Our starting design was a nanobody of 112 residues, set against a minor capsid protein from Bacillaceae, or possibly one domain of it.

The target: MVKPIPKNLLIHTVTHEPYEEGGGWDEPESSEPVTIERVLVQPASALRRNSNADRIEAENVLFVDRANSSAFPDIKAKDTVKFDGKSHEVHKVNKQYAFGPKPHHIEVELV

The starting nanobody: EVQLVESGGGLVQAGGSLRLSCVASGITIEDRIVAWYRQPPGNERDWVATIIDDLNLYADSVKGRFTVSRDNAKNTLYLQMNSLEPEDTATYYCWDFFEDIWGQGTLVTVSS

In silico complex, binder last:
Amino acid sequence: MVKPIPKNLLIHTVTHEPYEEGGGWDEPESSEPVTIERVLVQPASALRRNSNADRIEAENVLFVDRANSSAFPDIKAKDTVKFDGKSHEVHKVNKQYAFGPKPHHIEVELV
Amino acid sequence: EVQLVESGGGLVQAGGSLRLSCVASGITIEDRIVAWYRQPPGNERDWVATIIDDLNLYADSVKGRFTVSRDNAKNTLYLQMNSLEPEDTATYYCWDFFEDIWGQGTLVTVSS
């Protein structure tokens, strides 16, 4: 995908909370959670193919667009994403590139 | 293996109607984000309509005239175009967001 994800698809808002093992352990809030507006959360079932070889192992996938989302934090496995009043653990982050060394967007698998 | 195939284009008089179809294979369009775009002659591809979750979204230029829908049993996306104007003349493409895949397009020509 060369163009940014269209803004009219980025209908959701989430909060990203980094996972910290020691440096920020005293309080989880010291890890500076980030609210990300203009993101897209889709159920994994909406991303199925007719082939079983391409199954997504998460419950949801979060799309964050470098150009059009309100923030583009470095989301990592084990981080927490809050959406619709529920906390989800980041299982996997898939970086999607177009041109150059920076990701065009990321696809974050949530469990 | 993933394909989108548009059909239903043709020549129609202004004020007329057409229904475009986009048949998907290699994916199931149920619950998918899918859209119609159009490319007028000599111009860039413009957004027309999108189905996202339970929402149908439309470009201002087509609101009230065009209706997007899908038939999950036929794995097909539709665009019902009513009250056609010469400015609607374009090649119409369907698009699947997740695969970032386009169909080959179907030409609609609206004569005055």

Every structure and binding outcome here was computed, and none was measured. Residues are numbered sequentially along each chain, without an antibody numbering scheme.

The nanobody used all three binding loops. In CDR3, Phe97 nestled among the target's Met1, Ile5, Leu9, Leu40 and Phe63. The binder's Ile33 in CDR1, Ile52 in CDR2 and Trp95 in CDR3 also gathered around target Leu9. Among the polar contacts, binder Arg32 hydrogen-bonded to the backbone of target Arg48, and binder Glu99 formed a salt bridge with target Arg49.

Each variant carried substitutions in the binder and was compared with the baseline, the best design up to that point.

## Variant 1: position 97

We began with p.Phe97Leu, which replaced the ring lying among target Met1, Ile5, Leu9, Leu40 and Phe63. Given this substitution, the nanobody was predicted to bind far worse, and the starting design remained the baseline. No reliable bound arrangement emerged. Leucine is hydrophobic too, so this patch probably depended on the size and flat shape of phenylalanine as well as its greasiness.

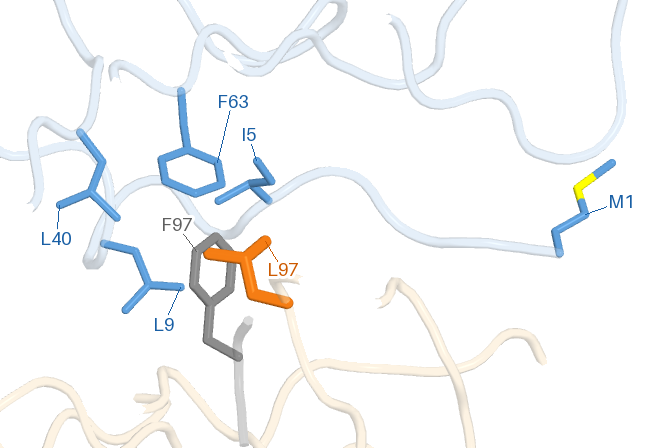
The site of p.Phe97Leu, with the old side chain in gray, the new one in orange, and target Met1, Ile5, Leu9, Leu40 and Phe63 in blue. These views use one predicted model apiece and draw its polar contacts as dashes; some don't hold up in repeat predictions, and the text doesn't count them.

## Variant 2: positions 31, 97 and 99

In p.Asp31Asn + p.Phe97Leu + p.Glu99Arg, the same leucine was joined by changes to the aspartate against target Ala46 and the glutamate paired with target Arg49. The predicted interface was far poorer than the baseline's, and too uncertain to describe. An arginine facing another arginine could have caused repulsion, but the leucine alone had already been enough for a large loss.

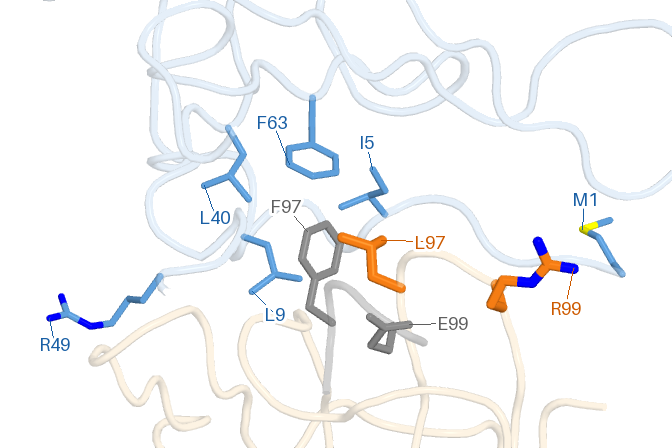
Here p.Phe97Leu + p.Glu99Arg appear with target residues including Leu9, Arg49 and Phe63.

## Variant 3: positions 50, 97 and 98

Next came p.Thr50Ile + p.Phe97Leu + p.Phe98Tyr. Binder Thr50 had grazed target Leu9, Phe97 had filled the hydrophobic patch, and Phe98 had rested on target Leu47. When binding was computed, this variant came out much weaker than the baseline. Its placement was unresolved, and evidently the other two substitutions could not make up for the missing ring at 97.

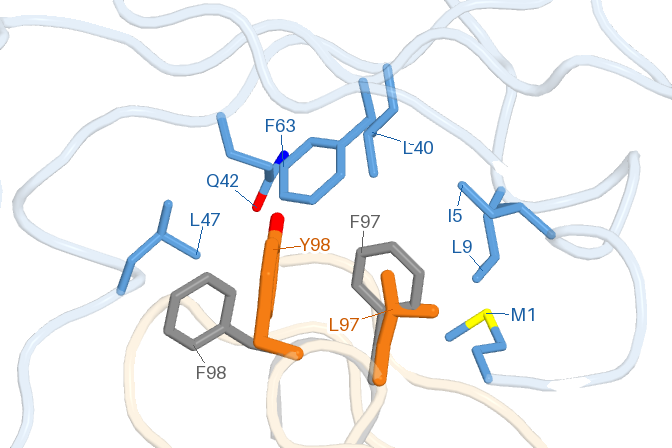
A view of p.Phe97Leu + p.Phe98Tyr, overlaid on the earlier pose, near target Leu9, Leu47 and Phe63.

## Variant 4: positions 32, 52 and 57

With p.Arg32Lys + p.Ile52Pro + p.Leu57Asn, we moved to CDR1 and CDR2. The arginine had bonded to the backbone of target Arg48, the isoleucine had covered target Leu9 and Ile11, and the leucine had met target Asn8. Predicted engagement faded sharply, leaving no dependable contacts to inspect. Proline may have distorted CDR2, lysine offers fewer hydrogen bonds, and asparagine offers less nonpolar surface, but these effects could not be separated.

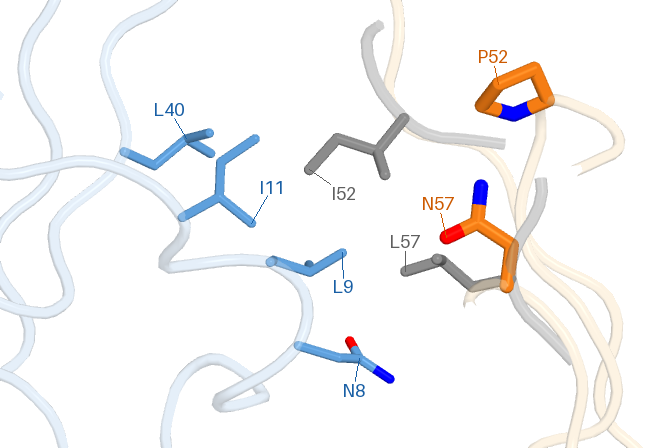
The substitutions p.Ile52Pro + p.Leu57Asn, placed on the earlier pose, beside target Asn8, Leu9, Ile11 and Leu40.

## Variant 5: positions 32, 52 and 100

The combination p.Arg32Asn + p.Ile52Val + p.Asp100Tyr revisited that arginine and isoleucine. It also replaced an aspartate that lay against target Met1 and bonded to its backbone. With these changes, the binder was expected to grip far less well. It found no convincing position on the target. The shorter side chains at 32 and 52 may have fallen short of their partners, though the bulky tyrosine could equally have mattered.

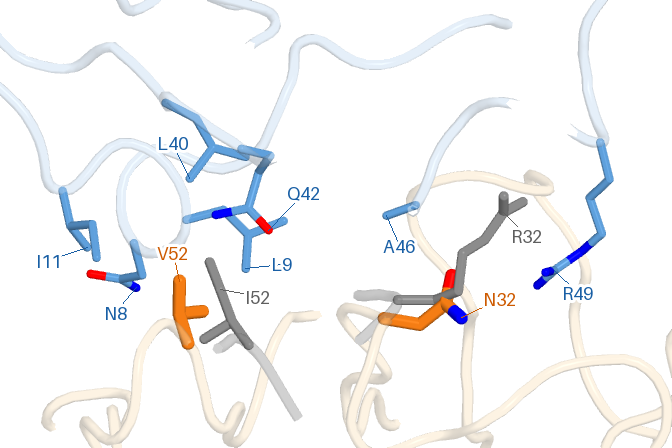
A close-up of p.Arg32Asn + p.Ile52Val with target Leu9, Ile11, Ala46 and Arg49.

## Variant 6: positions 53, 95 and 98

Let's talk about p.Asp53Glu + p.Trp95Met + p.Phe98Arg. The aspartate had hydrogen-bonded to target Gln42, while the two aromatic residues had leaned on target Leu9 and Leu47, respectively. Together the substitutions badly hurt predicted binding, so the starting design still stood. There was no trustworthy complex to examine. Removing two rings and putting a charge beside a leucine plausibly cost hydrophobic packing.

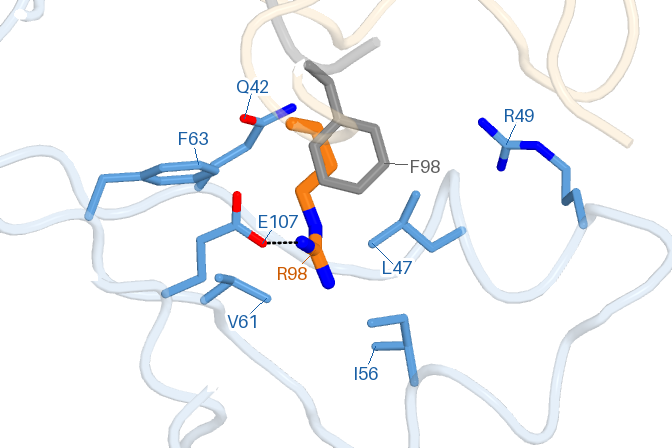
The site of p.Phe98Arg among target residues including Leu47, Ile56, Phe63 and Glu107.

## Variant 7: position 31

The single substitution p.Asp31Ser changed the CDR1 residue resting on target Ala46. Given serine there, the nanobody was predicted to bind better, and this became the baseline. Serine touched the same alanine, so the contacts did not explain the gain. Perhaps a small, neutral residue was easier than a carboxylate to accommodate beside a methyl group.

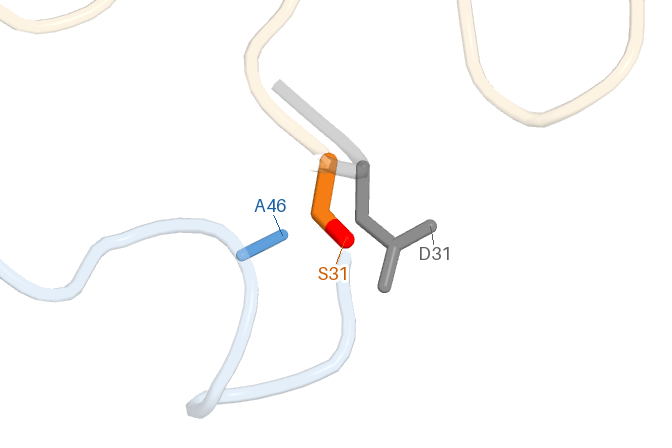
The substitution p.Asp31Ser next to target Ala46.

## Variant 8: positions 30, 31 and 98

On that background came p.Glu30Lys + p.Ser31Gly + p.Phe98Tyr. The glutamate had no lasting partner, the serine touched target Ala46, and the phenylalanine now lay against target Leu47 and Phe63. The predicted interface was better than the baseline's, and all three substitutions were carried forward.

Binder Lys30 likewise had no steady contact, Gly31 only brushed target Gln42 and Ala46, and Tyr98 kept both of the old ring's partners. Further along CDR1, binder Gly26 gained a backbone-to-backbone hydrogen bond with target Asn50. Glycine's flexibility at 31 may have let the loop settle differently, although no one substitution could be credited.

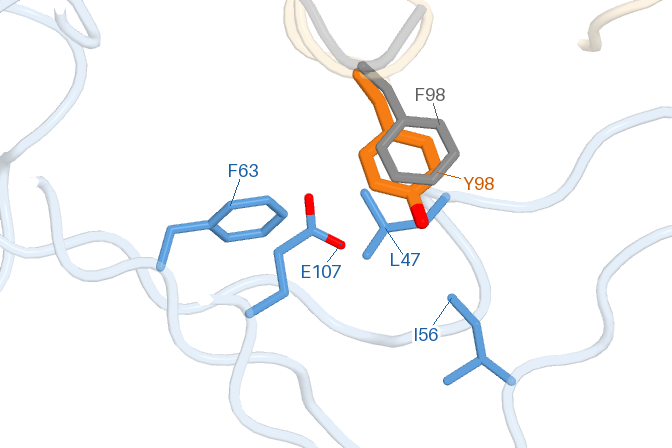
A view of p.Phe98Tyr with target Leu47, Ile56, Phe63 and Glu107.

## Variant 9: positions 33, 53 and 99

All three loops changed in p.Ile33Val + p.Asp53Glu + p.Glu99Leu. The isoleucine had contacted target Leu9, Leu40 and Gln42, the aspartate had bonded to that glutamine, and the glutamate had lain along target Arg49 in a salt bridge. In computed binding, this variant was stronger than the baseline and took its place.

Binder Val33 retained only target Leu9. The longer Glu53 switched partners, resting on target Ile11 and hydrogen-bonding to target His12. Binder Leu99 lost the salt bridge but still lay against the arginine, presumably along its nonpolar stem. Elsewhere, binder Thr28 gained a backbone hydrogen bond to target Asn50, and binder Arg32 settled against target Ala46 and Leu47. Collectively, these gains seem to have outweighed the lost contacts.

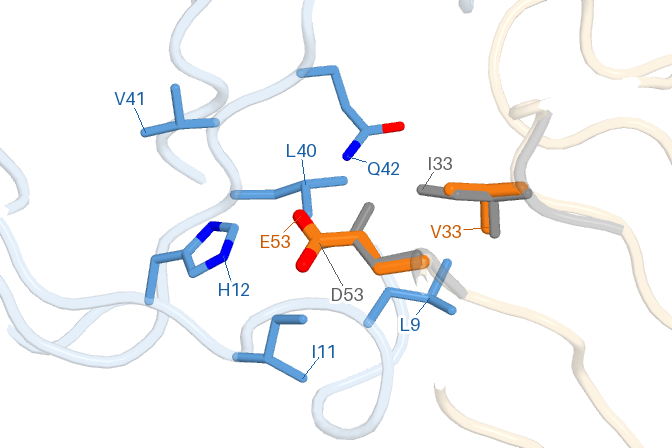
Here p.Ile33Val + p.Asp53Glu are drawn with target Leu9, Ile11, His12 and Gln42.

## Variant 10: position 52

Then p.Ile52Trp put a large ring system where isoleucine had met target Leu9 and Ile11. Modelled engagement fell steeply, and the substitution was dropped. The binder could no longer be placed with confidence. A likely reading is that this spot had room for a branched aliphatic chain but too little for an indole.

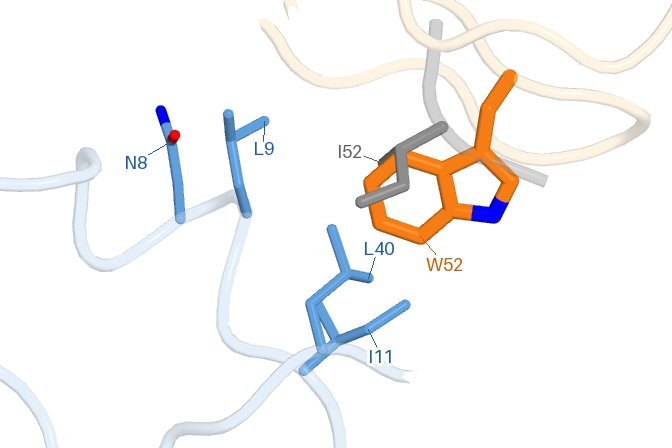
The substitution p.Ile52Trp, superimposed on the earlier pose, with target Asn8, Leu9, Ile11 and Leu40.

## Variant 11: position 97

In p.Phe97Tyr, a hydroxyl was added to the ring surrounded by target Met1, Ile5, Leu9, Leu40 and Phe63. With it, the predicted grip was far worse than the baseline's. No clear binding mode remained. Burying a hydroxyl without a hydrogen-bond partner is costly, and the extra length may also have crowded a site closely matched to phenylalanine.

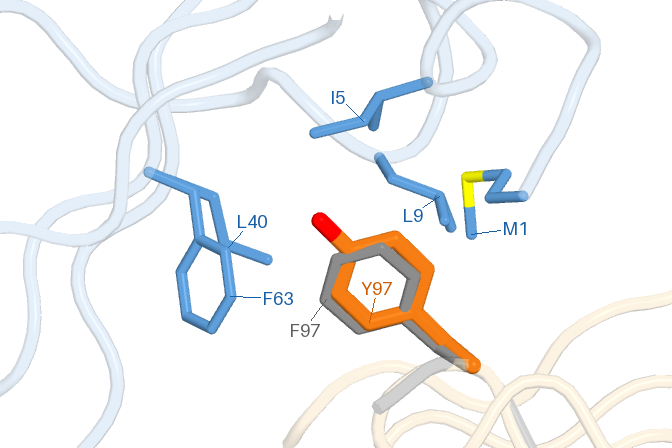
An overlay of p.Phe97Tyr on the earlier pose, amid target Met1, Ile5, Leu9, Leu40 and Phe63.

## Variant 12: position 33

Let's turn to p.Val33Ala, which trimmed the side chain resting on target Leu9. It hurt predicted binding, though less drastically than the earlier losses, and valine stayed.

Alanine only skimmed target Leu9 and Gln42, and binder Leu99 lost touch with target Arg49. Meanwhile, binder Trp47 and Thr50 picked up target Asn8, and binder Ile52 reached target Leu40. The nanobody may have shifted toward the gap without recovering the packing that valine had supplied.

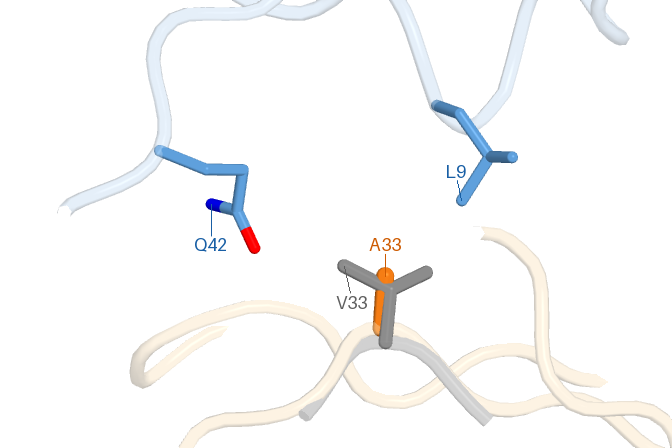
The site of p.Val33Ala beside target Leu9 and Gln42.

## Variant 13: position 32

The substitution p.Arg32Trp replaced an arginine that by now hydrogen-bonded to the backbone of target Ala46, Leu47 and Arg48, and pressed against the first two. Given tryptophan, the nanobody was expected to bind far worse than the baseline.

The indole lay on target Arg49, and the arginine's bonds were gone. Binder Gly26 and Thr28 also lost their backbone bonds to target Asn50, and binder Val2 left target Arg49. New contacts from binder Trp47 and Thr50 to target Asn8, and from binder Glu53 to target Gln42, did not compensate. Arginine can donate hydrogen bonds to several carbonyls at once, which probably held CDR1 against this stretch of the target.

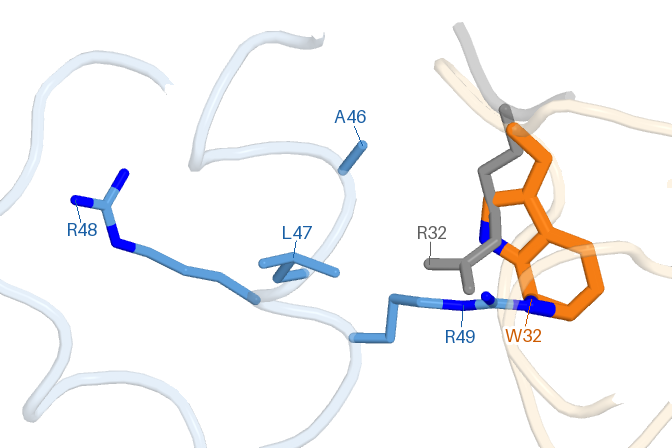
A close-up of p.Arg32Trp with target Ala46, Leu47, Arg48 and Arg49.

## Variant 14: positions 57, 97 and 98

In p.Leu57Phe + p.Phe97Trp + p.Tyr98Arg, the outgoing leucine had touched target Asn8, the phenylalanine had occupied the hydrophobic patch, and the tyrosine had met target Leu47, Ile56 and Phe63. The predicted interface was far inferior to the baseline's, and its geometry was uncertain. Tryptophan may have been too large for the patch and arginine too polar for its neighbors, but neither was tested alone.

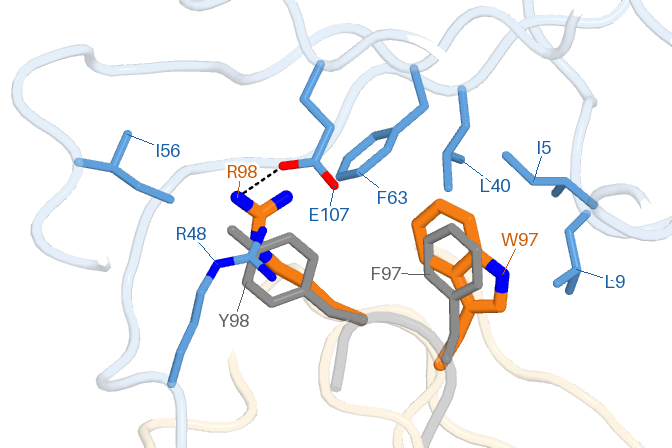
The pair p.Phe97Trp + p.Tyr98Arg with target residues including Leu9, Leu40, Ile56 and Phe63.

## Variant 15: positions 27, 97 and 99

With p.Ile27Leu + p.Phe97Tyr + p.Leu99Arg, the ring in the hydrophobic patch changed along with two residues that had lain against target Arg49. Computed binding was much weaker than for the baseline. No credible complex resulted. Tyrosine at 97 had done such damage by itself, so we learned little about the other two substitutions.

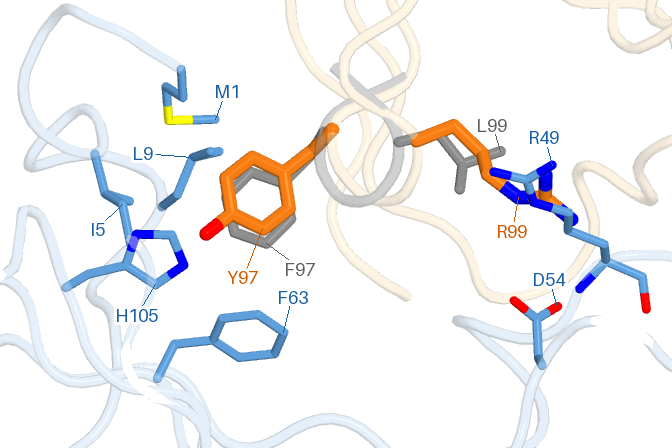
Here p.Phe97Tyr + p.Leu99Arg are laid over the earlier pose, near target Leu9, Arg49 and Phe63.

## Variant 16: positions 32, 98 and 99

The set p.Arg32Lys + p.Tyr98Phe + p.Leu99Asp altered the arginine holding the target backbone from Ala46 to Arg48, the ring on target Leu47, Ile56 and Phe63, and the leucine on target Arg49. Predicted engagement dropped greatly, and the baseline was kept. The new contacts could not be established. Earlier baselines had accommodated phenylalanine at 98 and an acid at 99, so suspicion fell on lysine, which lacks arginine's broad hydrogen-bonding head, although its effect was not isolated.

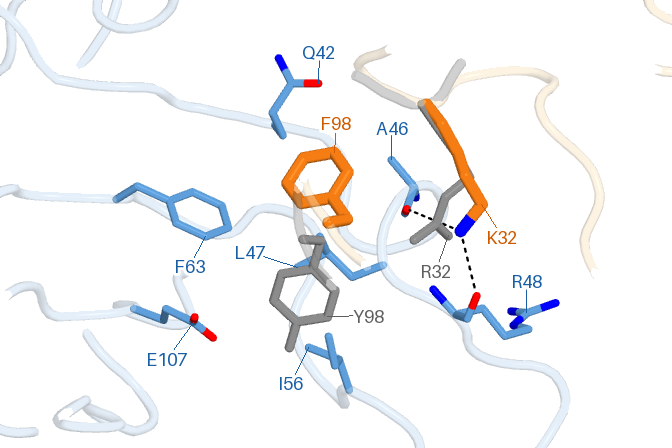
A view of p.Arg32Lys + p.Tyr98Phe with target Ala46, Leu47, Arg48, Ile56 and Phe63.

## What the predictions favored

The best design overall was variant 9: EVQLVESGGGLVQAGGSLRLSCVASGITIKGRVVAWYRQPPGNERDWVATIIEDLNLYADSVKGRFTVSRDNAKNTLYLQMNSLEPEDTATYYCWDFYLDIWGQGTLVTVSS

Relative to the start, it carried p.Glu30Lys + p.Asp31Gly + p.Ile33Val + p.Asp53Glu + p.Phe98Tyr + p.Glu99Leu. It was predicted to bind far better, with a confidently modelled interface.

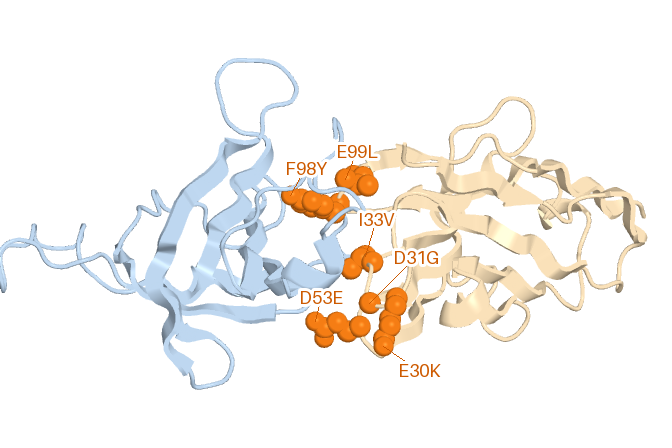
The whole final complex, with the target in pale blue, the binder in pale orange, and side chains that differ from the start as orange spheres.

Above all, the predictions favored phenylalanine at binder position 97, fitted to the target's hydrophobic patch, and arginine at 32, bonded to the target backbone from Ala46 to Arg48. Around target Leu9, they favored medium-sized branched side chains, with isoleucine at 52 and valine or isoleucine at 33, alongside the retained Trp95.

They also preferred a small, neutral residue at binder position 31. Tyrosine at 98, glutamate at 53 and leucine at 99 belonged to improving combinations, as did new bonds from CDR1 to target Asn50, although their separate contributions remained unknown. The salt bridge to target Arg49 appeared dispensable.

The clearest things to avoid in the binder were leucine or tyrosine at 97, tryptophan at 32 or 52 and, less severely, alanine at 33. Even a seemingly conservative substitution could carry a large predicted cost where the fit was already close.